# Mutating a minibinder against a cyanobacterial NblA family protein

The starting design was a 94-residue helical minibinder set against a phycobilisome degradation NblA family protein from Cyanophyceae. All structures and binding effects here were computed, not measured.

Target sequence: MGVIHELVEKTLDTGYLTLETEKQLRKLLQTTKYSQEDFEAFIQLQNAAVDGLVKQESRELLQTM

Starting binder: MSIEEFAELPDEYRDEIVRELYELLKEGKIDPKEIAKKGVKLVKEKMAETKKDYEELGEDESHYGHGAYYTFILSVIGLLPDKETRRLFLELLQ

Predicted structure:
């Protein structure tokens, strides 16, 4: 399993997407030849964020400004 | 938001897509559907720019293009106010 899959699984387990993890995911998705498994994991994260099951640290910081 | 307050945000918030949508959200009078439509337009514009960058590198853009596309989508989702608006955004991207 790749790094993207690991980062996603951790985020889904905690329900919280940190700024650092989001930055890592963005970089990996834009700079590596990730597997289908890694991509499907990222889509899981996207869907969780859409449904509000994962909170994004970046969004919370914006709300406090 | 002041320049000082914006400068404390993560680098992701300085992305052109994030900045433009954030400015619209600051006004507080914009229909959520219009914000979603603007997000769709901005994602597509950023994708065209990114495609040019990957072509310059000589890589198979289908892999990098999909990855970049979805990171832009996640950035917009993080700015939208509710589940209904986030789902509308995804539908309009179809």
């Amino acid at each position: 399993m790749g790094v993207i899959h690991e980062l996603v699984e951790k985020t889904l387990d905690t329900g919280y997407l940190t700024l650092e993890t989001e930055k890592q995911l963005r970089k990996l998705l834009q700079t590596t030849k990730y597997s289908q498994e890694d991509f499907e994991a990222f889509i899981q994260l996207q869907n969780a964020a859409v449904d509000g099951l994962v909170k994004q640290e970046s969004r919370e910081l914006l709300q406090t400004m | 938001m002041s320049i000082e307050e914006f400068a404390e945000l993560p680098d992701e918030y300085r992305d052109e897509i994030v900045r433009e949508l954030y400015e619209l959200l600051k006004e507080g009078k914009i229909d959520p559907k219009e914000i979603a439509k603007k997000g769709v337009k901005l994602v597509k514009e950023k994708m065209a720019e990114t495609k040019k960058d990957y072509e310059e590198l000589g890589e198979d853009e289908s892999h990098y293009g999909h990855g970049a596309y979805y990171t832009f989508i996640l950035s917009v989702i993080g700015l939208l106010p509710d589940k209904e608006t986030r789902r509308l955004f995804l539908e309009l991207l179809q």

Binder helix 3 lay at the center of the interface, with Y70 and L74 against target F42 and I77 against target Q46, A49 and V50. Helix 4 met target V50 and D51, while helix 1 reached target L62. Below, residues belong to the binder unless marked as the target's.

## 1. K44R+G78A

K44, in helix 2, had no steady target contact, while the backbone of G78, in helix 3, hydrogen-bonded to target R59. Seemingly, the variant's predicted affinity was higher than the starting design's, and it became the current lead.

A78 kept the bond, R44 remained unengaged, and L9 gained contacts with target S58 and L61. Alanine may have steadied the helix, though neither mutation was tested alone.

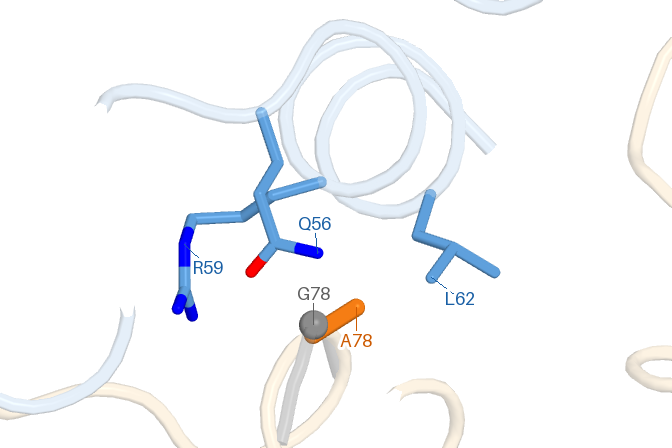
G78A with target Q56, R59 and L62, showing the old residue in gray, the new in orange and the target's in blue. Throughout, dashed lines are the polar contacts of just the one model drawn; a bond that most other predictions lack is treated as absent in the text.

## 2. L9H

L9, in helix 1, rested against target S58, L61 and L62. The change to histidine loosened the binder's predicted hold and was dropped.

H9 found no steady partner and the pose shifted, bringing salt bridges from D11 to target R26 and from R14 to target E22. These apparently did not make up for the lost hydrophobic packing.

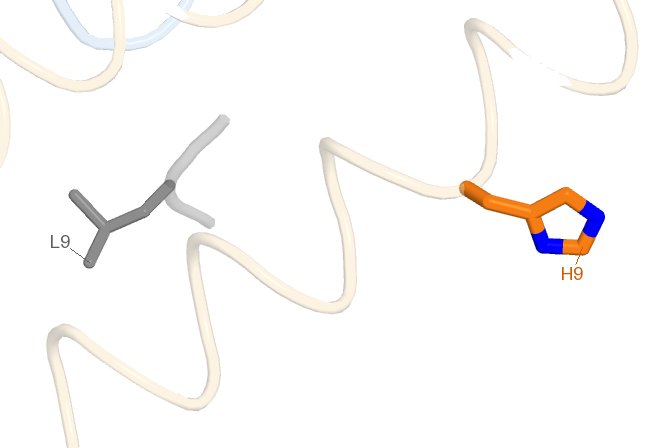
L9H, with the old binder laid onto the new pose and no target residue near enough to draw.

## 3. L74K+R87T

L74 touched target E22 and F42, while R87, in helix 4, met target N47 and V50 and formed a salt bridge with target D51. Through this pair, predicted affinity fell sharply, and the current lead stood.

No reliable pose emerged. Placing a charge against a phenylalanine and removing a salt bridge were both plausible costs.

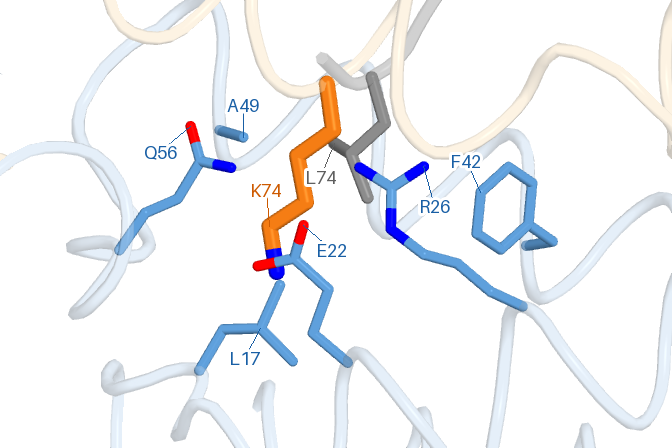
L74K laid onto the earlier pose, with target L17, E22, R26, F42, A49 and Q56.

## 4. Y70Q+L79V

In helix 3, Y70 lay against target F39, F42 and I43, and L79 against target L62. I'd call the pair a winner for predicted binding, and it became the current lead.

Q70 still touched both phenylalanines and added backbone and side-chain hydrogen bonds to target Q46, whereas V79 only grazed target L62. Glutamine may suit this border between hydrophobic and polar surface. Helix 1 also changed partners, with D11 pairing with target R26, so the gain could not be assigned to one contact.

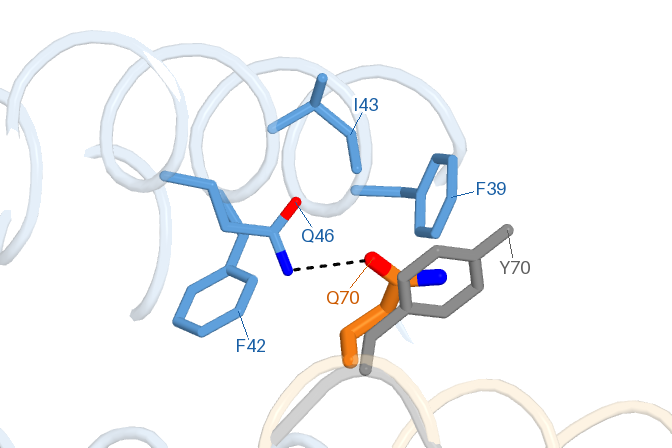
Y70Q with target F39, F42, I43 and Q46.

## 5. G67N+L80D

The backbone of G67, in helix 3, hydrogen-bonded to target Y34, and the loop residue L80 brushed target R59. Taken together, the mutations appeared to strongly disfavor modelled binding and were discarded.

The pose was too uncertain to read contacts from. Asparagine may have crowded a close approach that glycine allowed, but the new loop charge could also have been responsible.

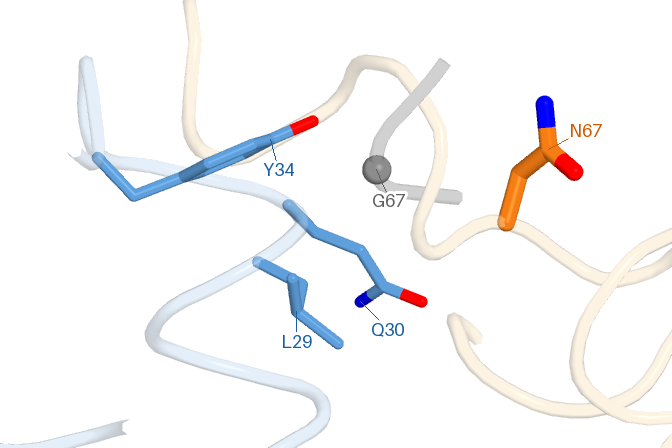
G67N laid onto the earlier pose, with target L29, Q30 and Y34.

## 6. H63V

H63, in helix 3, leaned on target K33 and Y34 and hydrogen-bonded to the backbone of target T32 and Y34. With valine introduced, the computed verdict for binding was impairment, so histidine stayed.

V63 retained only the contact with target K33. The short, nonpolar side chain probably engaged too little of this target loop.

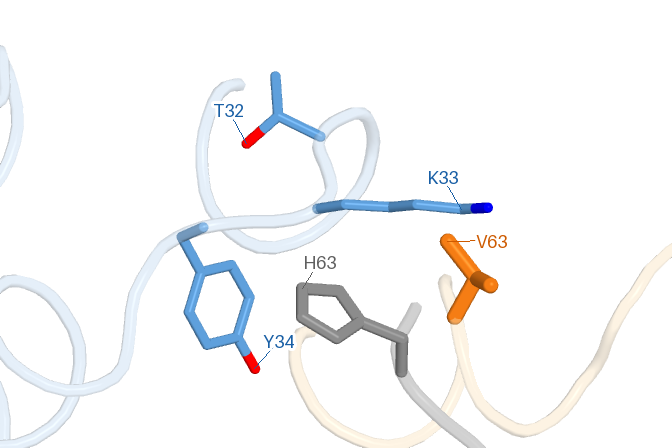
H63V with target T32, K33 and Y34.

## 7. Y22H

Y22, in helix 1, touched target L62 and hydrogen-bonded to its backbone. The Y22H variant's predicted affinity seemed higher than the current lead's, and it took over.

H22 preserved both interactions and also reached target M65. The smaller ring may have fitted better near the end of the target's chain while still offering a hydrogen-bond donor.

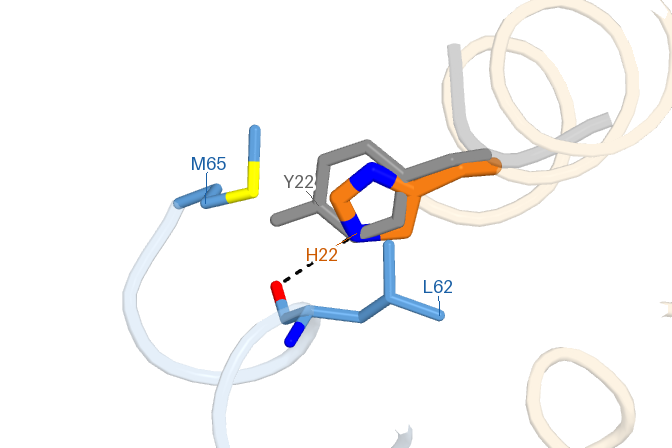
Y22H with target L62 and M65.

## 8. P10A+L90K

P10, in helix 1, contacted target Q30, and L90, in helix 4, contacted target V50. The effect of this change was a tighter predicted hold, and both mutations were carried forward.

K90 stayed against target V50 and added hydrogen bonds to target Q46 and N47. A10 hardly reached target Q30, and D60 gained a salt bridge with target K33. Lysine can pack with its stem and bond with its tip, while replacing proline may have relaxed the helix; either could have helped.

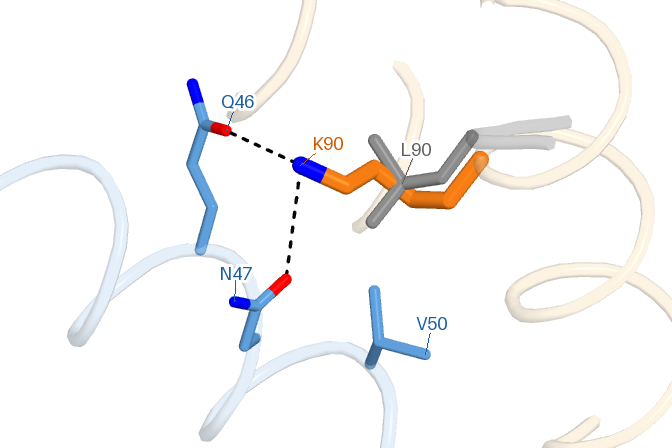
L90K with target Q46, N47 and V50.

## 9. I77V+K83R

I77 covered target Q46, A49 and V50, while K83, in helix 4, touched target D51 and bonded to its backbone. With the binder modified through this pair, predicted affinity held steady, and the current lead was kept.

V77 lost target Q46 but retained target A49 and V50, and R83 touched target D51 without the bond. The hydrophobic contacts that survived were perhaps the more important ones.

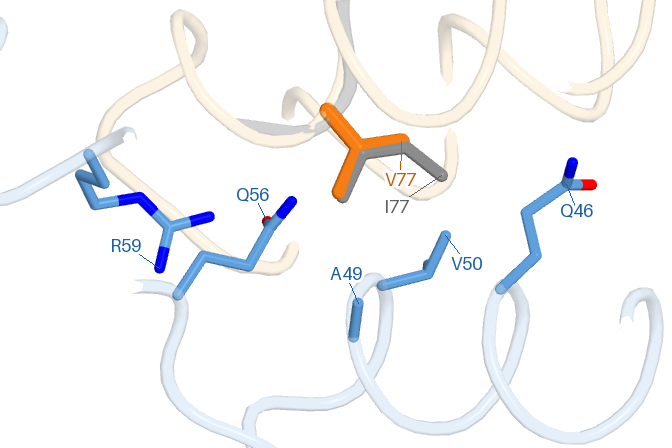
I77V with target Q46, A49, V50, Q56 and R59.

## 10. I73F+R86M

I73, in helix 3, touched target Q46. R86, in helix 4, hydrogen-bonded to the backbone of target A49 and V50, close to the like charge of target R59. I'd call this pair a loser for predicted binding, and it was set aside.

F73 added a contact with target V50, but M86 only rested on that valine, and K90 lost its bond to target Q46. The missing hydrogen bonds likely outweighed any relief from charge repulsion.

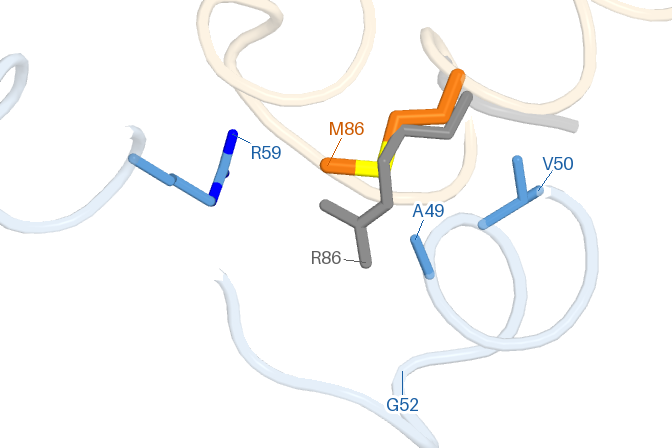
R86M with target A49, V50, G52 and R59.

## 11. I3V

I3, early in helix 1, sat against target T31. Taken on its own, I3V appeared neutral for computed binding and was not adopted.

V3 made the same contact, suggesting that isoleucine's extra carbon contributed little.

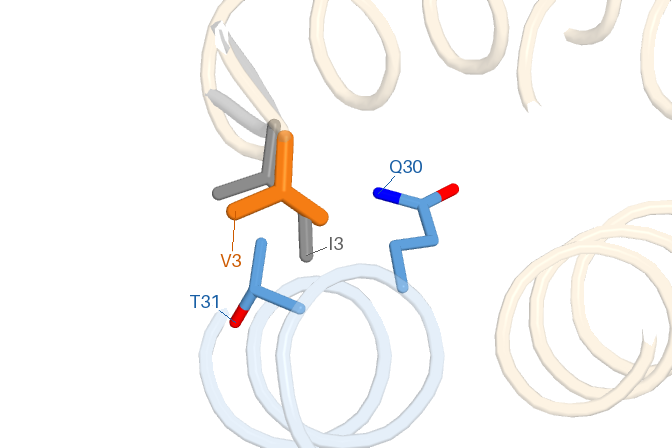
I3V with target Q30 and T31.

## 12. Q70Y+A78G

This step restored two starting residues. Q70 touched target F39, F42 and I43 and bonded to target Q46, while A78 rested on target R59 and made backbone bonds to target Q56 and R59. Once both were reverted, the predicted verdict was severe impairment, and the current lead stood.

Y70 kept the hydrophobic contacts without the bonds to target Q46, and G78 kept only the bond to target Q56. This supported a role for Q70, A78 or both in the earlier gains.

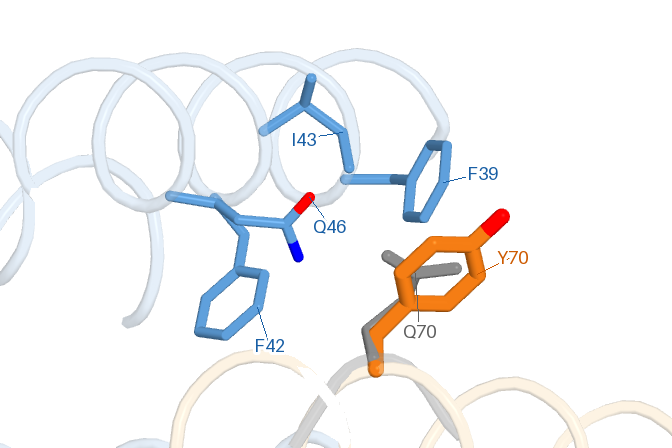
Q70Y with target F39, F42, I43 and Q46.

## 13. K37E

K37, in helix 2, had no lasting contact with the target. The K37E variant's predicted affinity was seemingly about the same as the current lead's, and it was not retained.

E37 found no partner either, so the charge reversal probably lay too far from the interface to matter.

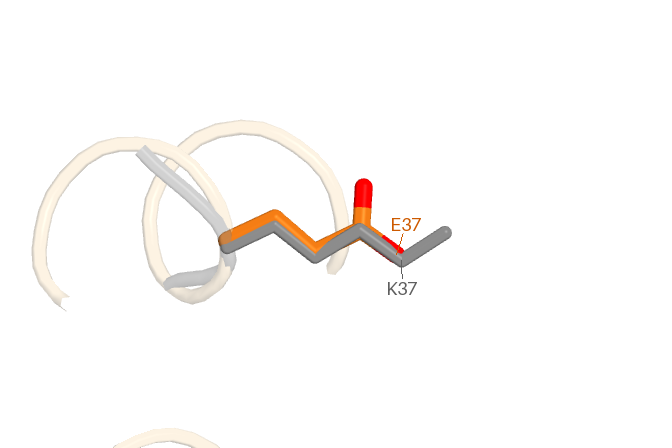
K37E, with no target residue near enough to draw.

## 14. I3R+D11H

In helix 1, I3 touched target T31, while D11 formed a salt bridge with target R26 and a hydrogen bond with target Q30. The change left the modelled hold much looser and was rejected.

Both new residues merely skimmed the target. Mostly neutral histidine was probably a poor substitute for an acid facing arginine, though lost packing at position 3 may have contributed.

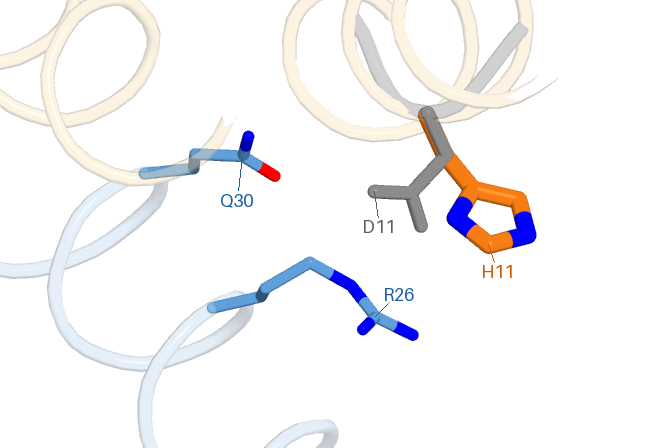
D11H with target R26 and Q30.

## 15. T71W+A78D

In helix 3, T71 lay against target R26 and L29, and A78 against target R59. Through these mutations, computed affinity fell steeply, and neither was kept.

W71 reached target E22 and F42 as well, but helix 1 lost contacts with target R26 and Q30. D78 bonded to target S58 yet sat near the negative charge of target E22. Crowding by tryptophan, repulsion from aspartate or both could explain the drop.

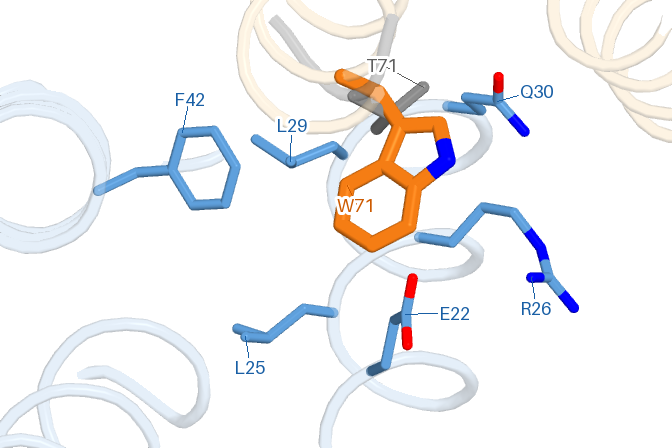
T71W with target E22, L25, R26, L29, Q30 and F42.

## 16. R14Q+K26F

In helix 1, R14 lay against target R26 despite their like charges, and K26 grazed target M65. I'd call the pair a heavy loser for predicted binding, and the current lead stayed.

Q14 scarcely met target R26 and Q30, F26 had no steady partner, and D11 lost its bond to target Q30. Arginine's packing may have been worth more than its charge cost, although an effect of F26 could not be excluded.

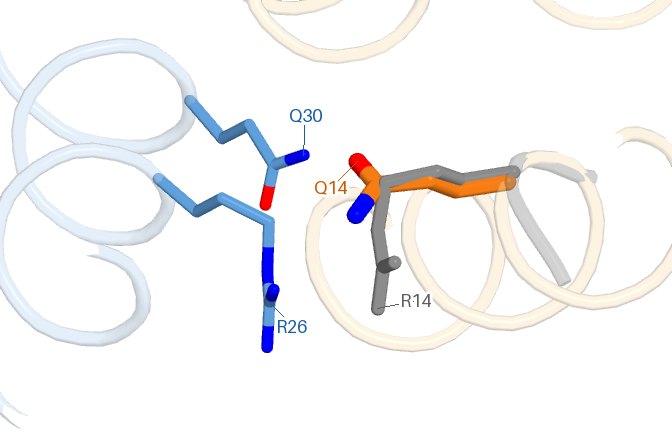
R14Q with target R26 and Q30.

## 17. E61D+H63I

In helix 3, E61 had no regular target partner, while H63 touched target K33 and Y34 and hydrogen-bonded to the latter. Taken as a pair, the mutations appeared binding-neutral in the prediction and were not carried forward.

D61 remained unengaged. I63 lost the side-chain bond but, unlike valine in step 6, kept the packing and backbone bond with target Y34. Sufficient bulk may therefore matter more than polarity here, though the two variants also differed elsewhere.

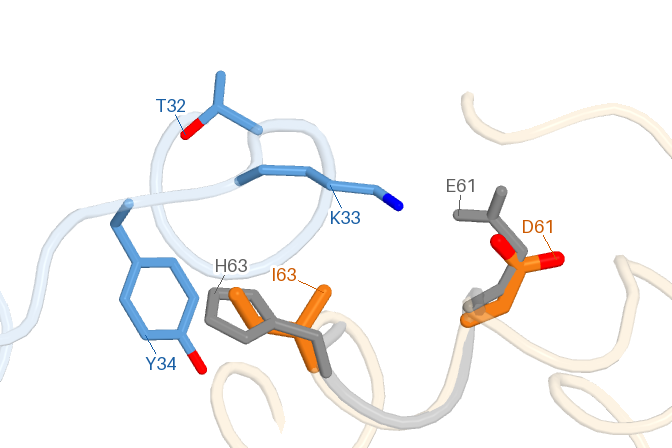
H63I and E61D with target T32, K33 and Y34.

## 18. R14V+I77A

R14 rested on target R26, and I77 on target Q46, A49 and V50. With both shortened, the verdict for predicted binding was impairment, and the variant was dropped.

V14 still touched target R26, but A77 kept only its backbone bond to target R59. Since valine had been tolerated at position 77, uncovering target A49 and V50 was a likely cost, alongside any from R14V.

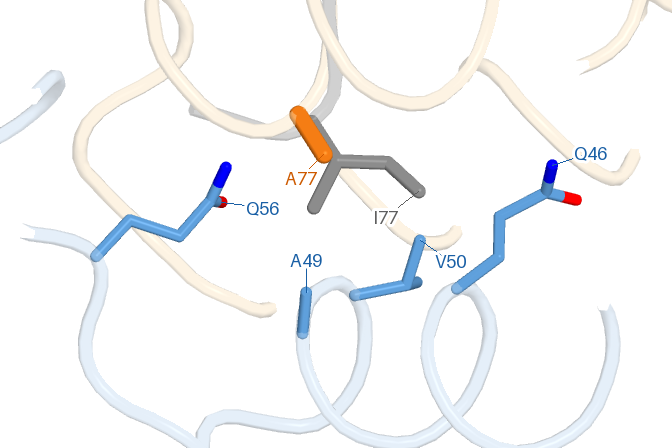
I77A with target Q46, A49, V50 and Q56.

## The final design

The best design came from step 8 and carried P10A+Y22H+K44R+Y70Q+G78A+L79V+L90K. It was predicted to bind far better than the start, with a confidently modelled interface.

Final binder: MSIEEFAELADEYRDEIVRELHELLKEGKIDPKEIAKKGVKLVREKMAETKKDYEELGEDESHYGHGAYQTFILSVIAVLPDKETRRLFKELLQ

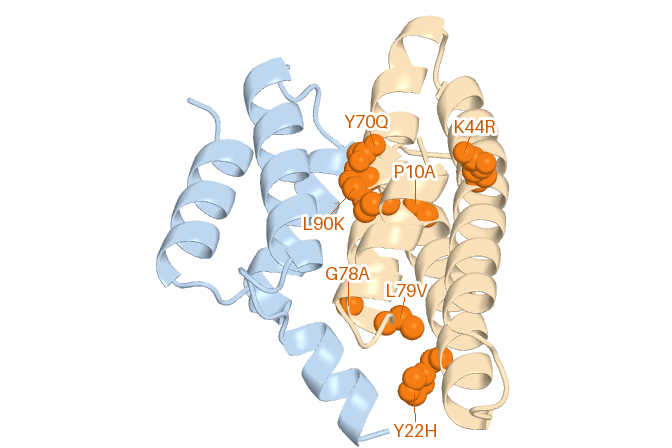
The whole final complex, with the target in pale blue, the binder in pale orange and side chains that differ from the start as orange spheres.

## What this target wants from a binder

The predictions favored an interface carried by helix 3. That meant histidine or a similarly sized residue at 63 against the target's K33–Y34 loop, glutamine at 70 between the target's phenylalanines and its Q46, leucine at 74 on target F42, a branched hydrophobic residue at 77 over target A49 and V50, and alanine at 78 beside target R59.

On the flanks, they favored side chains combining polar bonds with packing. Helix 1 offered an acid at 11 and a long side chain at 14 to target R26, plus histidine at 22 to target L62 and M65. Helix 4 offered long basic residues at 86, 87 and 90 to the target's Q46–D51 stretch.

The predictions disfavored variants with added bulk at 67 or 71, charge at 74, 78 or 80, too small a side chain at 63 or 77, or lost polar bonds at 11 or 86. Most of these preferences were inferred from paired mutations, and Y22H was the only predicted gain traced to a single one.